The target was a DUF722 domain-containing protein. Its binding site combined several helices, bearing both hydrophobic and charged side chains, with a long loop rich in aromatic residues.

The target's sequence was: MNLRAEYGYLIKALREYPFTKQVERRIEEIHCPVAKNGNDPNWWIRPQNFTKDPQVLTHLIQLECDPLLSKWRRQYKAITEMIEETDSVHWKIIKAVYIHNELTVEGALNRYGNGEKTYGYKNIIRPFFEKLEQKIDVIAANERINISFAEK

The starting design was a 68-residue minibinder: SEEEKERERLEKAIKILHNLAKDALFLSEKFYEKYRKILIEALDAVLNGNPTEEQKKRVEKIKEKIEN

Modelled complex:
Amino acid sequence: MNLRAEYGYLIKALREYPFTKQVERRIEEIHCPVAKNGNDPNWWIRPQNFTKDPQVLTHLIQLECDPLLSKWRRQYKAITEMIEETDSVHWKIIKAVYIHNELTVEGALNRYGNGEKTYGYKNIIRPFFEKLEQKIDVIAANERINISFAEK
Amino acid sequence: SEEEKERERLEKAIKILHNLAKDALFLSEKFYEKYRKILIEALDAVLNGNPTEEQKKRVEKIKEKIEN
């Protein structure tokens, strides 16, 4: 029953969802590596430079392939799907216990659910995190397949 | 040929820009307005780079999606 230790990385992802601040900050970091070395933070988006300057294409690749952005894209998709597919009462329990830290598992089950603590862990909480982890893994695996086909 | 090399660069750029357009889902409205302008300017640069007719159609479709 030490789900917080086992799924800590997923709990962090749930708290950061929809990742707006993280994504925006990272896009600016990628766009502004030249701010230390140049005067124009938008130099990479000039149309003529794009087609003839390999730095412009390189920056587009960096945005598309950035490991942190890729991670957040996967997590966003997986969590969005979980919210759509999870019973609304179960989702309220997950939010109250793990996102907002407002209630214990037993407290959330008493308020929103209809089960004992053991039932809640077995039938609501663990299946939620196992399914979320599986969705992230499947999305990541599909990305690797698509990269392999594109490289052919 | 030089024309084939340019078409390959344009093809890579179109695929990247299409994928980057999906990031709109994460962005605040204010940030997205700036980001959308960047994407549109890059898509316009593709149109100015001598694309194939098929590439032109893909770019216009992406632009319509971004604007709507």

Nothing was tested at the bench, so all structures and effects on binding are a model's predictions.

At the start, the binder's first helix ran from target F50 and T51, past L60 and E64, to R73 and Y76. A short binder loop met target E24, and the second helix led back past target I27 and W44 to F50. Each round modified the baseline, meaning the best design so far. Throughout, substituted residues belong to the binder, and the partners they touch belong to the target.

Round 1 made R9→M in the first helix, where arginine only grazed target T51. The substitution was predicted to stabilize the complex and entered the baseline. Methionine lay against F50, T51 and L57, while binder L10 gained contact with target F50, and binder L17 with target L60. An uncharged, oily side chain probably suited this largely hydrophobic patch better.

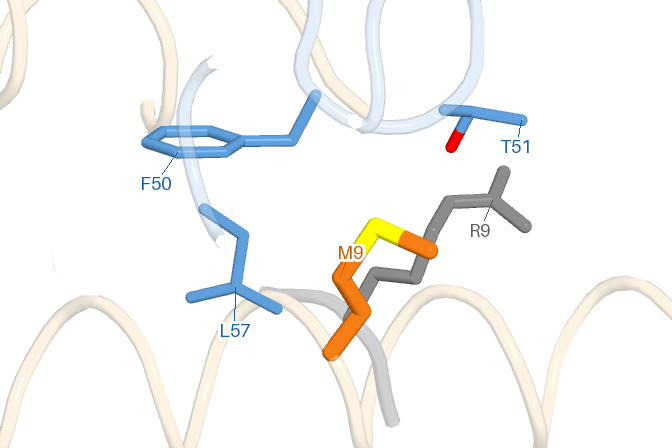
R9→M is shown with the old side chain in gray, the new one in orange, and target F50, T51 and L57 in blue. These views use one predicted model apiece and draw its polar contacts as dashes; some don't hold up in repeat predictions, and the text doesn't count them.

Round 2 tried F31→M in the second helix, whose phenylalanine rested on target E24, I27 and E28. Predicted binding was much weaker, and phenylalanine stayed. Methionine reached E24 and I27 but not E28, suggesting that a flexible chain covered this helix less well than a broad ring.

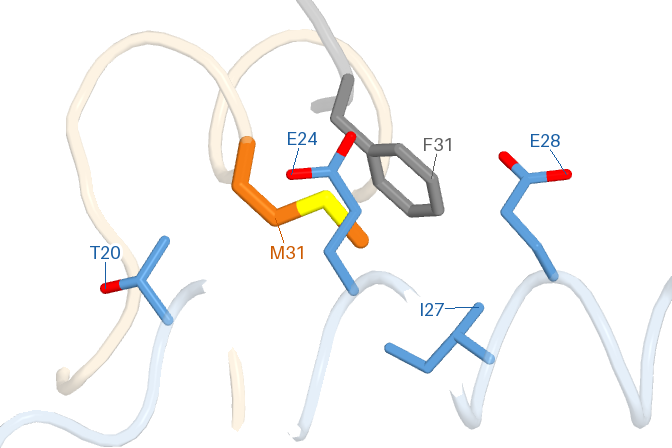
F31→M is shown beside target T20, E24, I27 and E28.

In round 3, I16→P replaced a first-helix residue touching target L60, I61 and E64. The variant scored far below the baseline and was dropped. It could not be placed reliably on the target. Proline lacks the backbone hydrogen that a helix needs along its middle, so it probably distorted this one.

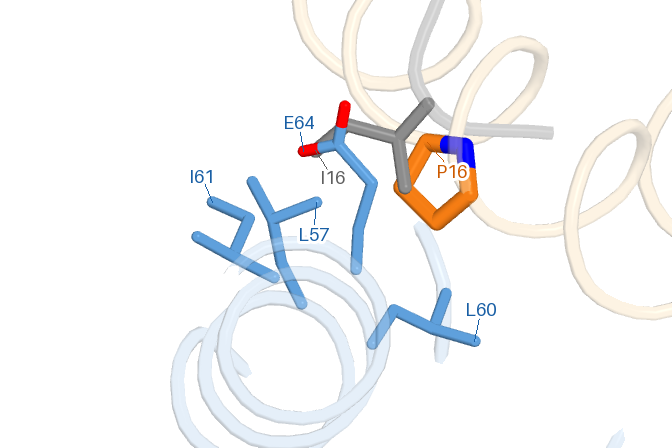
I16→P is shown with target L57, L60, I61 and E64.

Round 4 combined L10→M, L27→Y, F31→N and A42→L. Binder L10 had touched target F50, and F31 had covered E24, I27 and E28. Loop residue L27 had only brushed the target around V23, as had second-helix A42 around P47. The set was computed to be unfavorable and was discarded. The binder shifted, and although L42 reached target L60, the other new side chains made only glancing contact. Backbone hydrogen bonds from the binder to target T20 and E24 disappeared. Losing the ring at 31 may have contributed, though the contacts did not explain why this set fared less badly than F31→M alone.

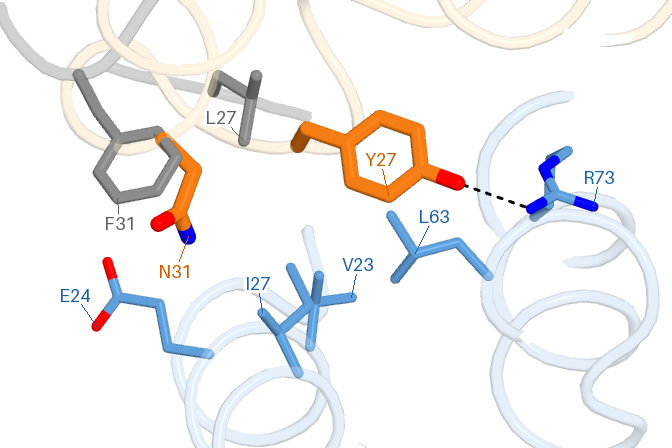
F31→N and L27→Y are shown near target V23, E24, I27, L63 and R73, with the old binder laid onto the new pose.

Round 5 introduced M9→L, at the methionine touching target F50, T51 and L57. Predicted binding was essentially unchanged, and the baseline kept methionine. Leucine still met F50 and L57, which suggested that this hydrophobic pair mattered more than T51.

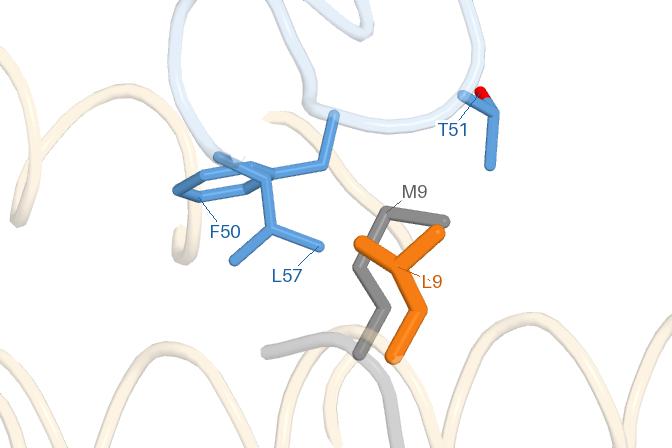
M9→L is shown against target F50, T51 and L57.

Round 6 made Y35→H, where the second helix leaned on target I27. The variant scored about level with the baseline and was not adopted. Histidine only skimmed I27, while binder E41 picked up target I45. Either the tyrosine contact contributed little or the new one compensated.

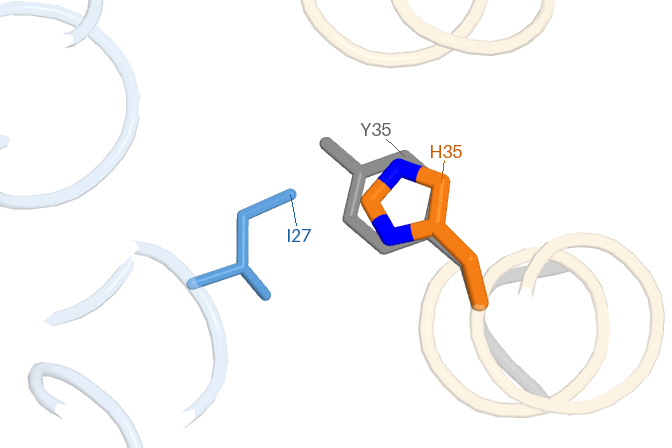
Y35→H is shown next to target I27.

Round 7 moved to the binder's loop with S28→G. Serine had hydrogen-bonded to target E24 through both its backbone and its side chain. The substitution was expected to reduce affinity sharply, so serine remained. In a shifted pose, glycine merely grazed target Y76. Binder F26 lost its bond to target T20 and its contact with R73, and binder F31 left E24. Serine apparently anchored the turn, which glycine, more flexible and without a hydroxyl, could not do.

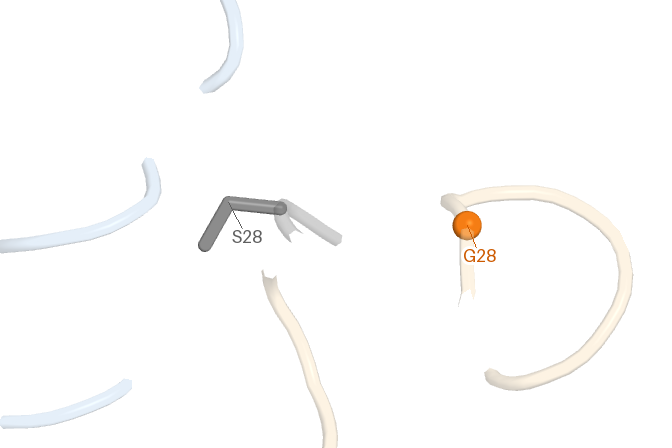
S28→G is shown with the old binder laid onto the new pose and no target residue near enough to draw.

Round 8 tried S28→P at the same partner of target E24. This was predicted to destabilize the complex severely and was set aside. No dependable binding arrangement emerged. Proline has neither a hydroxyl nor a backbone NH to offer a carboxylate, consistent with a need for hydrogen-bond donors here.

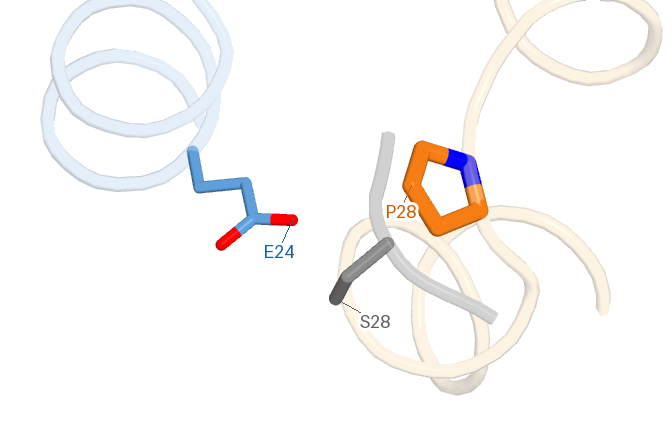
S28→P is shown near target E24, with the variant laid onto the earlier pose.

Round 9 took A42→L on its own, replacing an alanine in faint contact with target P47, F50 and L60. The effect was computed to be roughly neutral, and alanine stayed. Leucine settled against P47 and F50, but the salt bridge between binder K34 and target E28 was lost, perhaps offsetting the gain.

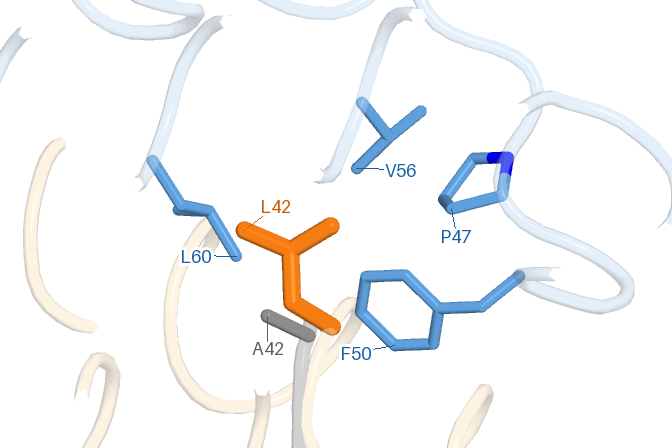
A42→L is shown among target P47, F50, V56 and L60.

Round 10 brought together I16→V, F31→L, Y35→W and V46→I. Binder I16 had contacted target L60, I61 and E64, both F31 and Y35 had met the helix around I27, and V46 had touched F50. Predicted binding was far weaker, and none was kept. The variant had no trustworthy placement. Removing the F31 ring was a plausible cause, but the four effects could not be separated.

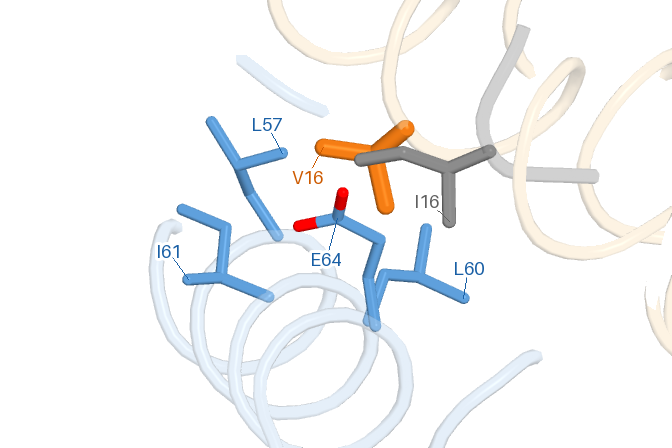
I16→V is shown beside target L57, L60, I61 and E64.

In round 11, L20→A changed a first-helix leucine lying against target L63 and E64. The substitution was computed to be highly unfavorable and was rejected. Alanine held no lasting contact, the binder moved, and its M9 and L10 came away from target F50. The leucine's bulk probably helped seat the whole helix.

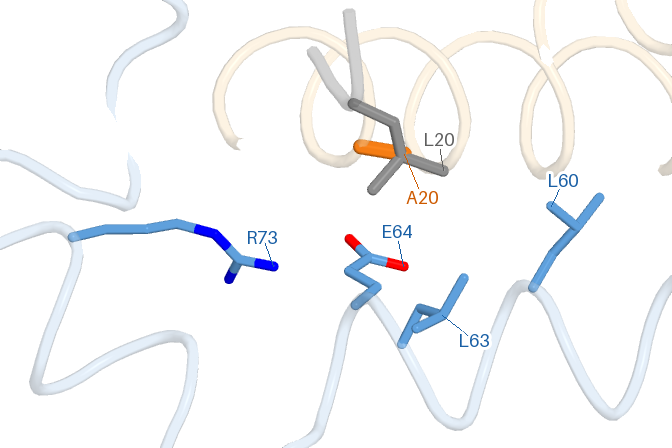
L20→A is shown with target L60, L63, E64 and R73, with the old binder laid onto the new pose.

Round 12 combined I16→Q, D23→N, F31→L and K34→P. Binder I16 and F31 had rested on the target helices around L60 and I27, while D23 and K34 had formed salt bridges with target R73 and E28, respectively. The design scored far below the baseline, which stood. Its position on the target was uncertain. Lost charge pairs, reduced hydrophobic contact and a proline within the second helix could each have contributed.

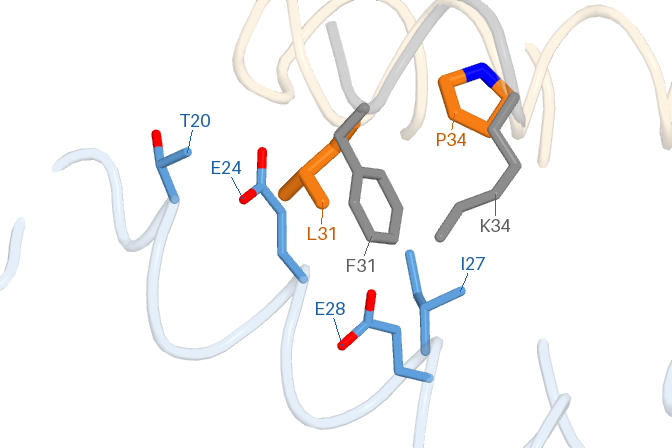
F31→L and K34→P are shown near target T20, E24, I27 and E28, with the variant laid onto the earlier pose.

Round 13 made M9→I, L17→F, A45→S and N48→L. In the first helix, M9 had touched target F50, T51 and L57, and L17 had touched L60. In the second, A45 had met P47 and F50, and N48 had hydrogen-bonded to the backbone of Q48. Together they were expected to reduce affinity greatly and were not retained. No reliable complex was obtained, so contacts could not identify the cause.

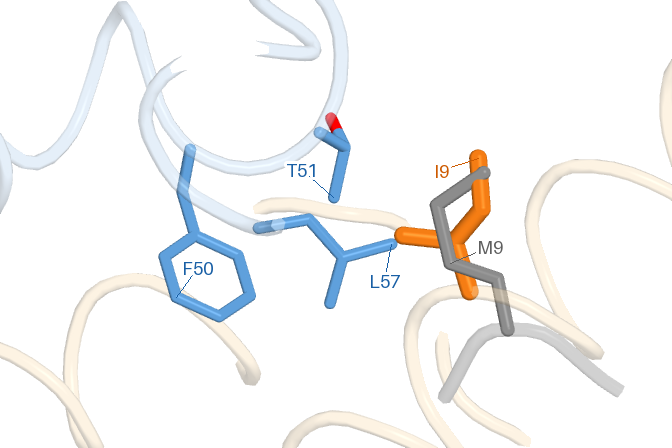
M9→I is shown with target F50, T51 and L57.

Round 14 tried F26→M at the end of the first helix. Phenylalanine had sat among target V23, R73 and Y76, with its backbone hydrogen-bonded to T20. Predicted binding was stronger, and M26 joined the baseline. Methionine kept the same partners, so the contacts alone did not explain the gain. Its flexible chain may have fitted the space more comfortably.

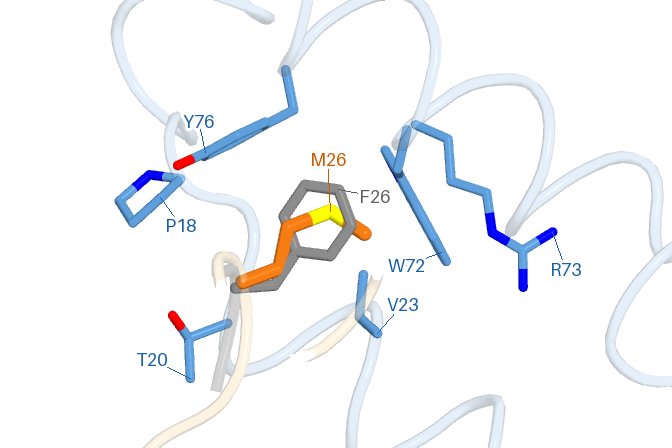
F26→M is shown among target P18, T20, V23, W72, R73 and Y76.

In round 15, I38→N replaced a second-helix residue resting on target W44. Affinity was expected to change little, and isoleucine was retained. Asparagine touched W44 and I45 and hydrogen-bonded to the backbone of P41. That bond may have repaid the cost of placing a polar group against the loop.

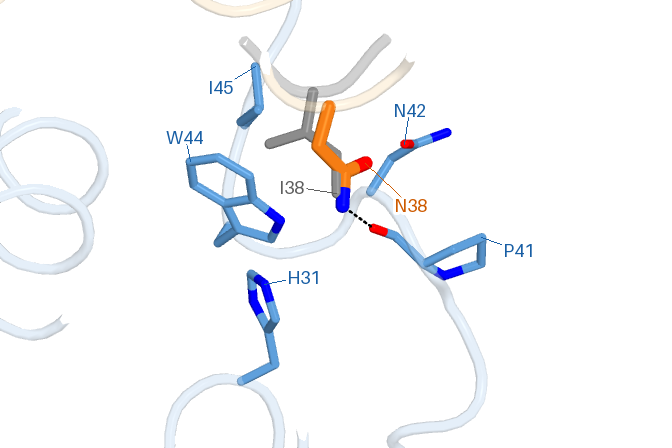
I38→N is shown beside target H31, P41, N42, W44 and I45.

Round 16 combined K12→Y, I16→V, L25→P and A45→S. In the first helix, K12 by then had no persistent partner, I16 touched target L60, I61 and E64, and L25 touched Y76. In the second, A45 lay against P47 and F50. The combination was predicted to stabilize the complex, and all four were carried forward.

Tyrosine reached target I61, while V16 and P25 preserved their predecessors' contacts. Serine hydrogen-bonded to target N49 and the backbone of F50. Elsewhere, binder L20, K34 and I38 gained target L60, W44 and W43, respectively. The added aromatic contact and the bonds to the loop were plausible contributors, but no substitution was isolated. Proline was perhaps tolerated because it sat near the helix's end. Both I16→V and A45→S had appeared in discarded sets, a reminder that a group's outcome says little about each member.

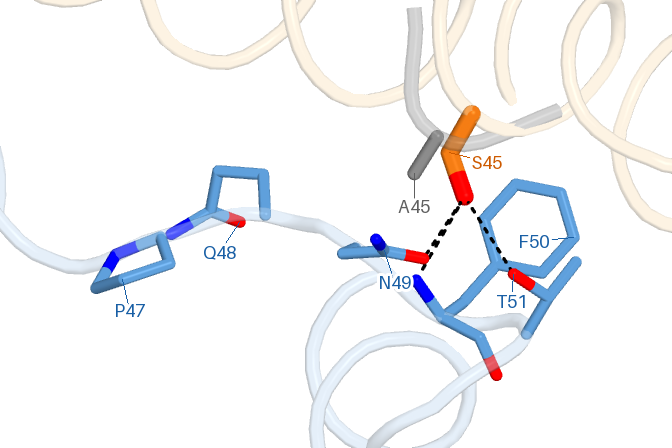
A45→S is shown with target P47, Q48, N49, F50 and T51.

Round 17 made L17→R, at the first-helix leucine touching target L60. This was computed to be strongly unfavorable, and leucine stayed. Arginine found no stable partner and the binder shifted. Although binder K15 gained a salt bridge with target E64, binder M9 and L10 lost target F50. A charge was probably poorly accommodated in this hydrophobic position.

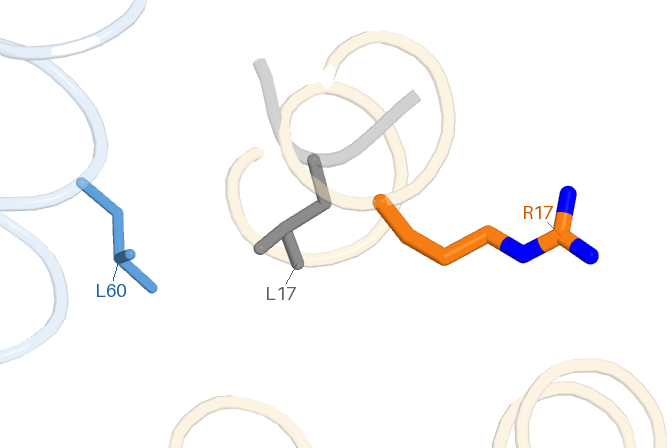
L17→R is shown near target L60.

Round 18 tried M9→I, Y12→R, L17→E and L27→A. Binder M9 had contacted target F50 and L57, Y12 had met I61, L17 had met L60, and L27 had lightly brushed the helix around V23. Predicted binding was much weaker, leaving the baseline in place. The variant could not be positioned with confidence. A charge at 17 was again a reasonable suspect, though the other substitutions may have shared responsibility.

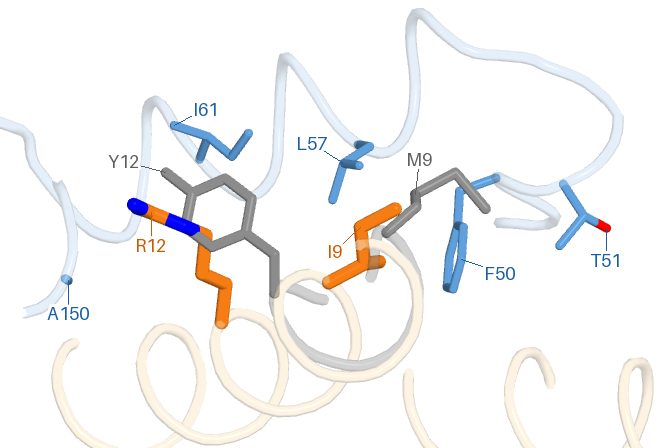
M9→I and Y12→R are shown near target F50, T51, L57 and I61, with the variant laid onto the earlier pose.

The best design overall was the one from round 16: SEEEKEREMLEYAIKVLHNLAKDAPMLSEKFYEKYRKILIEALDSVLNGNPTEEQKKRVEKIKEKIEN

It carried R9→M, K12→Y, I16→V, L25→P, F26→M and A45→S. It scored far above the starting design, and its interface was predicted with confidence.

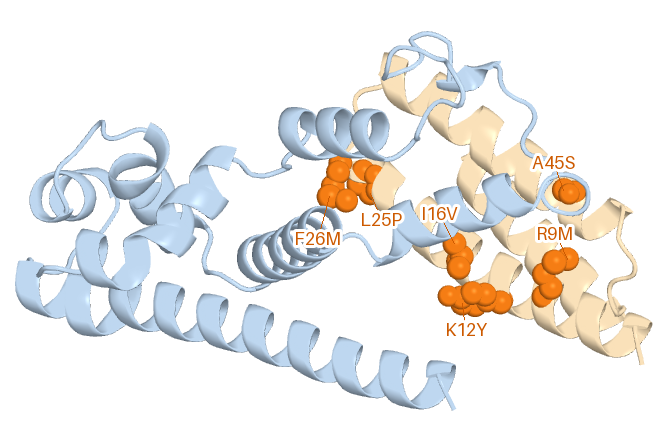
The final complex is shown with the target in pale blue, the binder in pale orange, and side chains that differ from the start as orange spheres.

For this target, the predictions favored a hydrophobic face on the binder's first helix. That meant methionine or leucine at 9 against target F50 and L57, isoleucine or valine at 16, and leucines at 17 and 20 around target L60 and L63. Near the turn, they favored methionine at 26 among target V23, R73 and Y76, serine at 28 donating hydrogen bonds to target E24, and phenylalanine at 31 across target I27 and its neighbors.

The best design also kept binder D23 paired with target R73, and placed tyrosine at 12 by target I61 and serine at 45 by target N49, although their separate contributions remained unknown. Binder positions 35, 38 and 42 each tolerated an alternative. The predictions argued against proline in the middle of a helix, a charge at 17, a small side chain at 20, glycine or proline at 28, and giving up the aromatic ring at 31.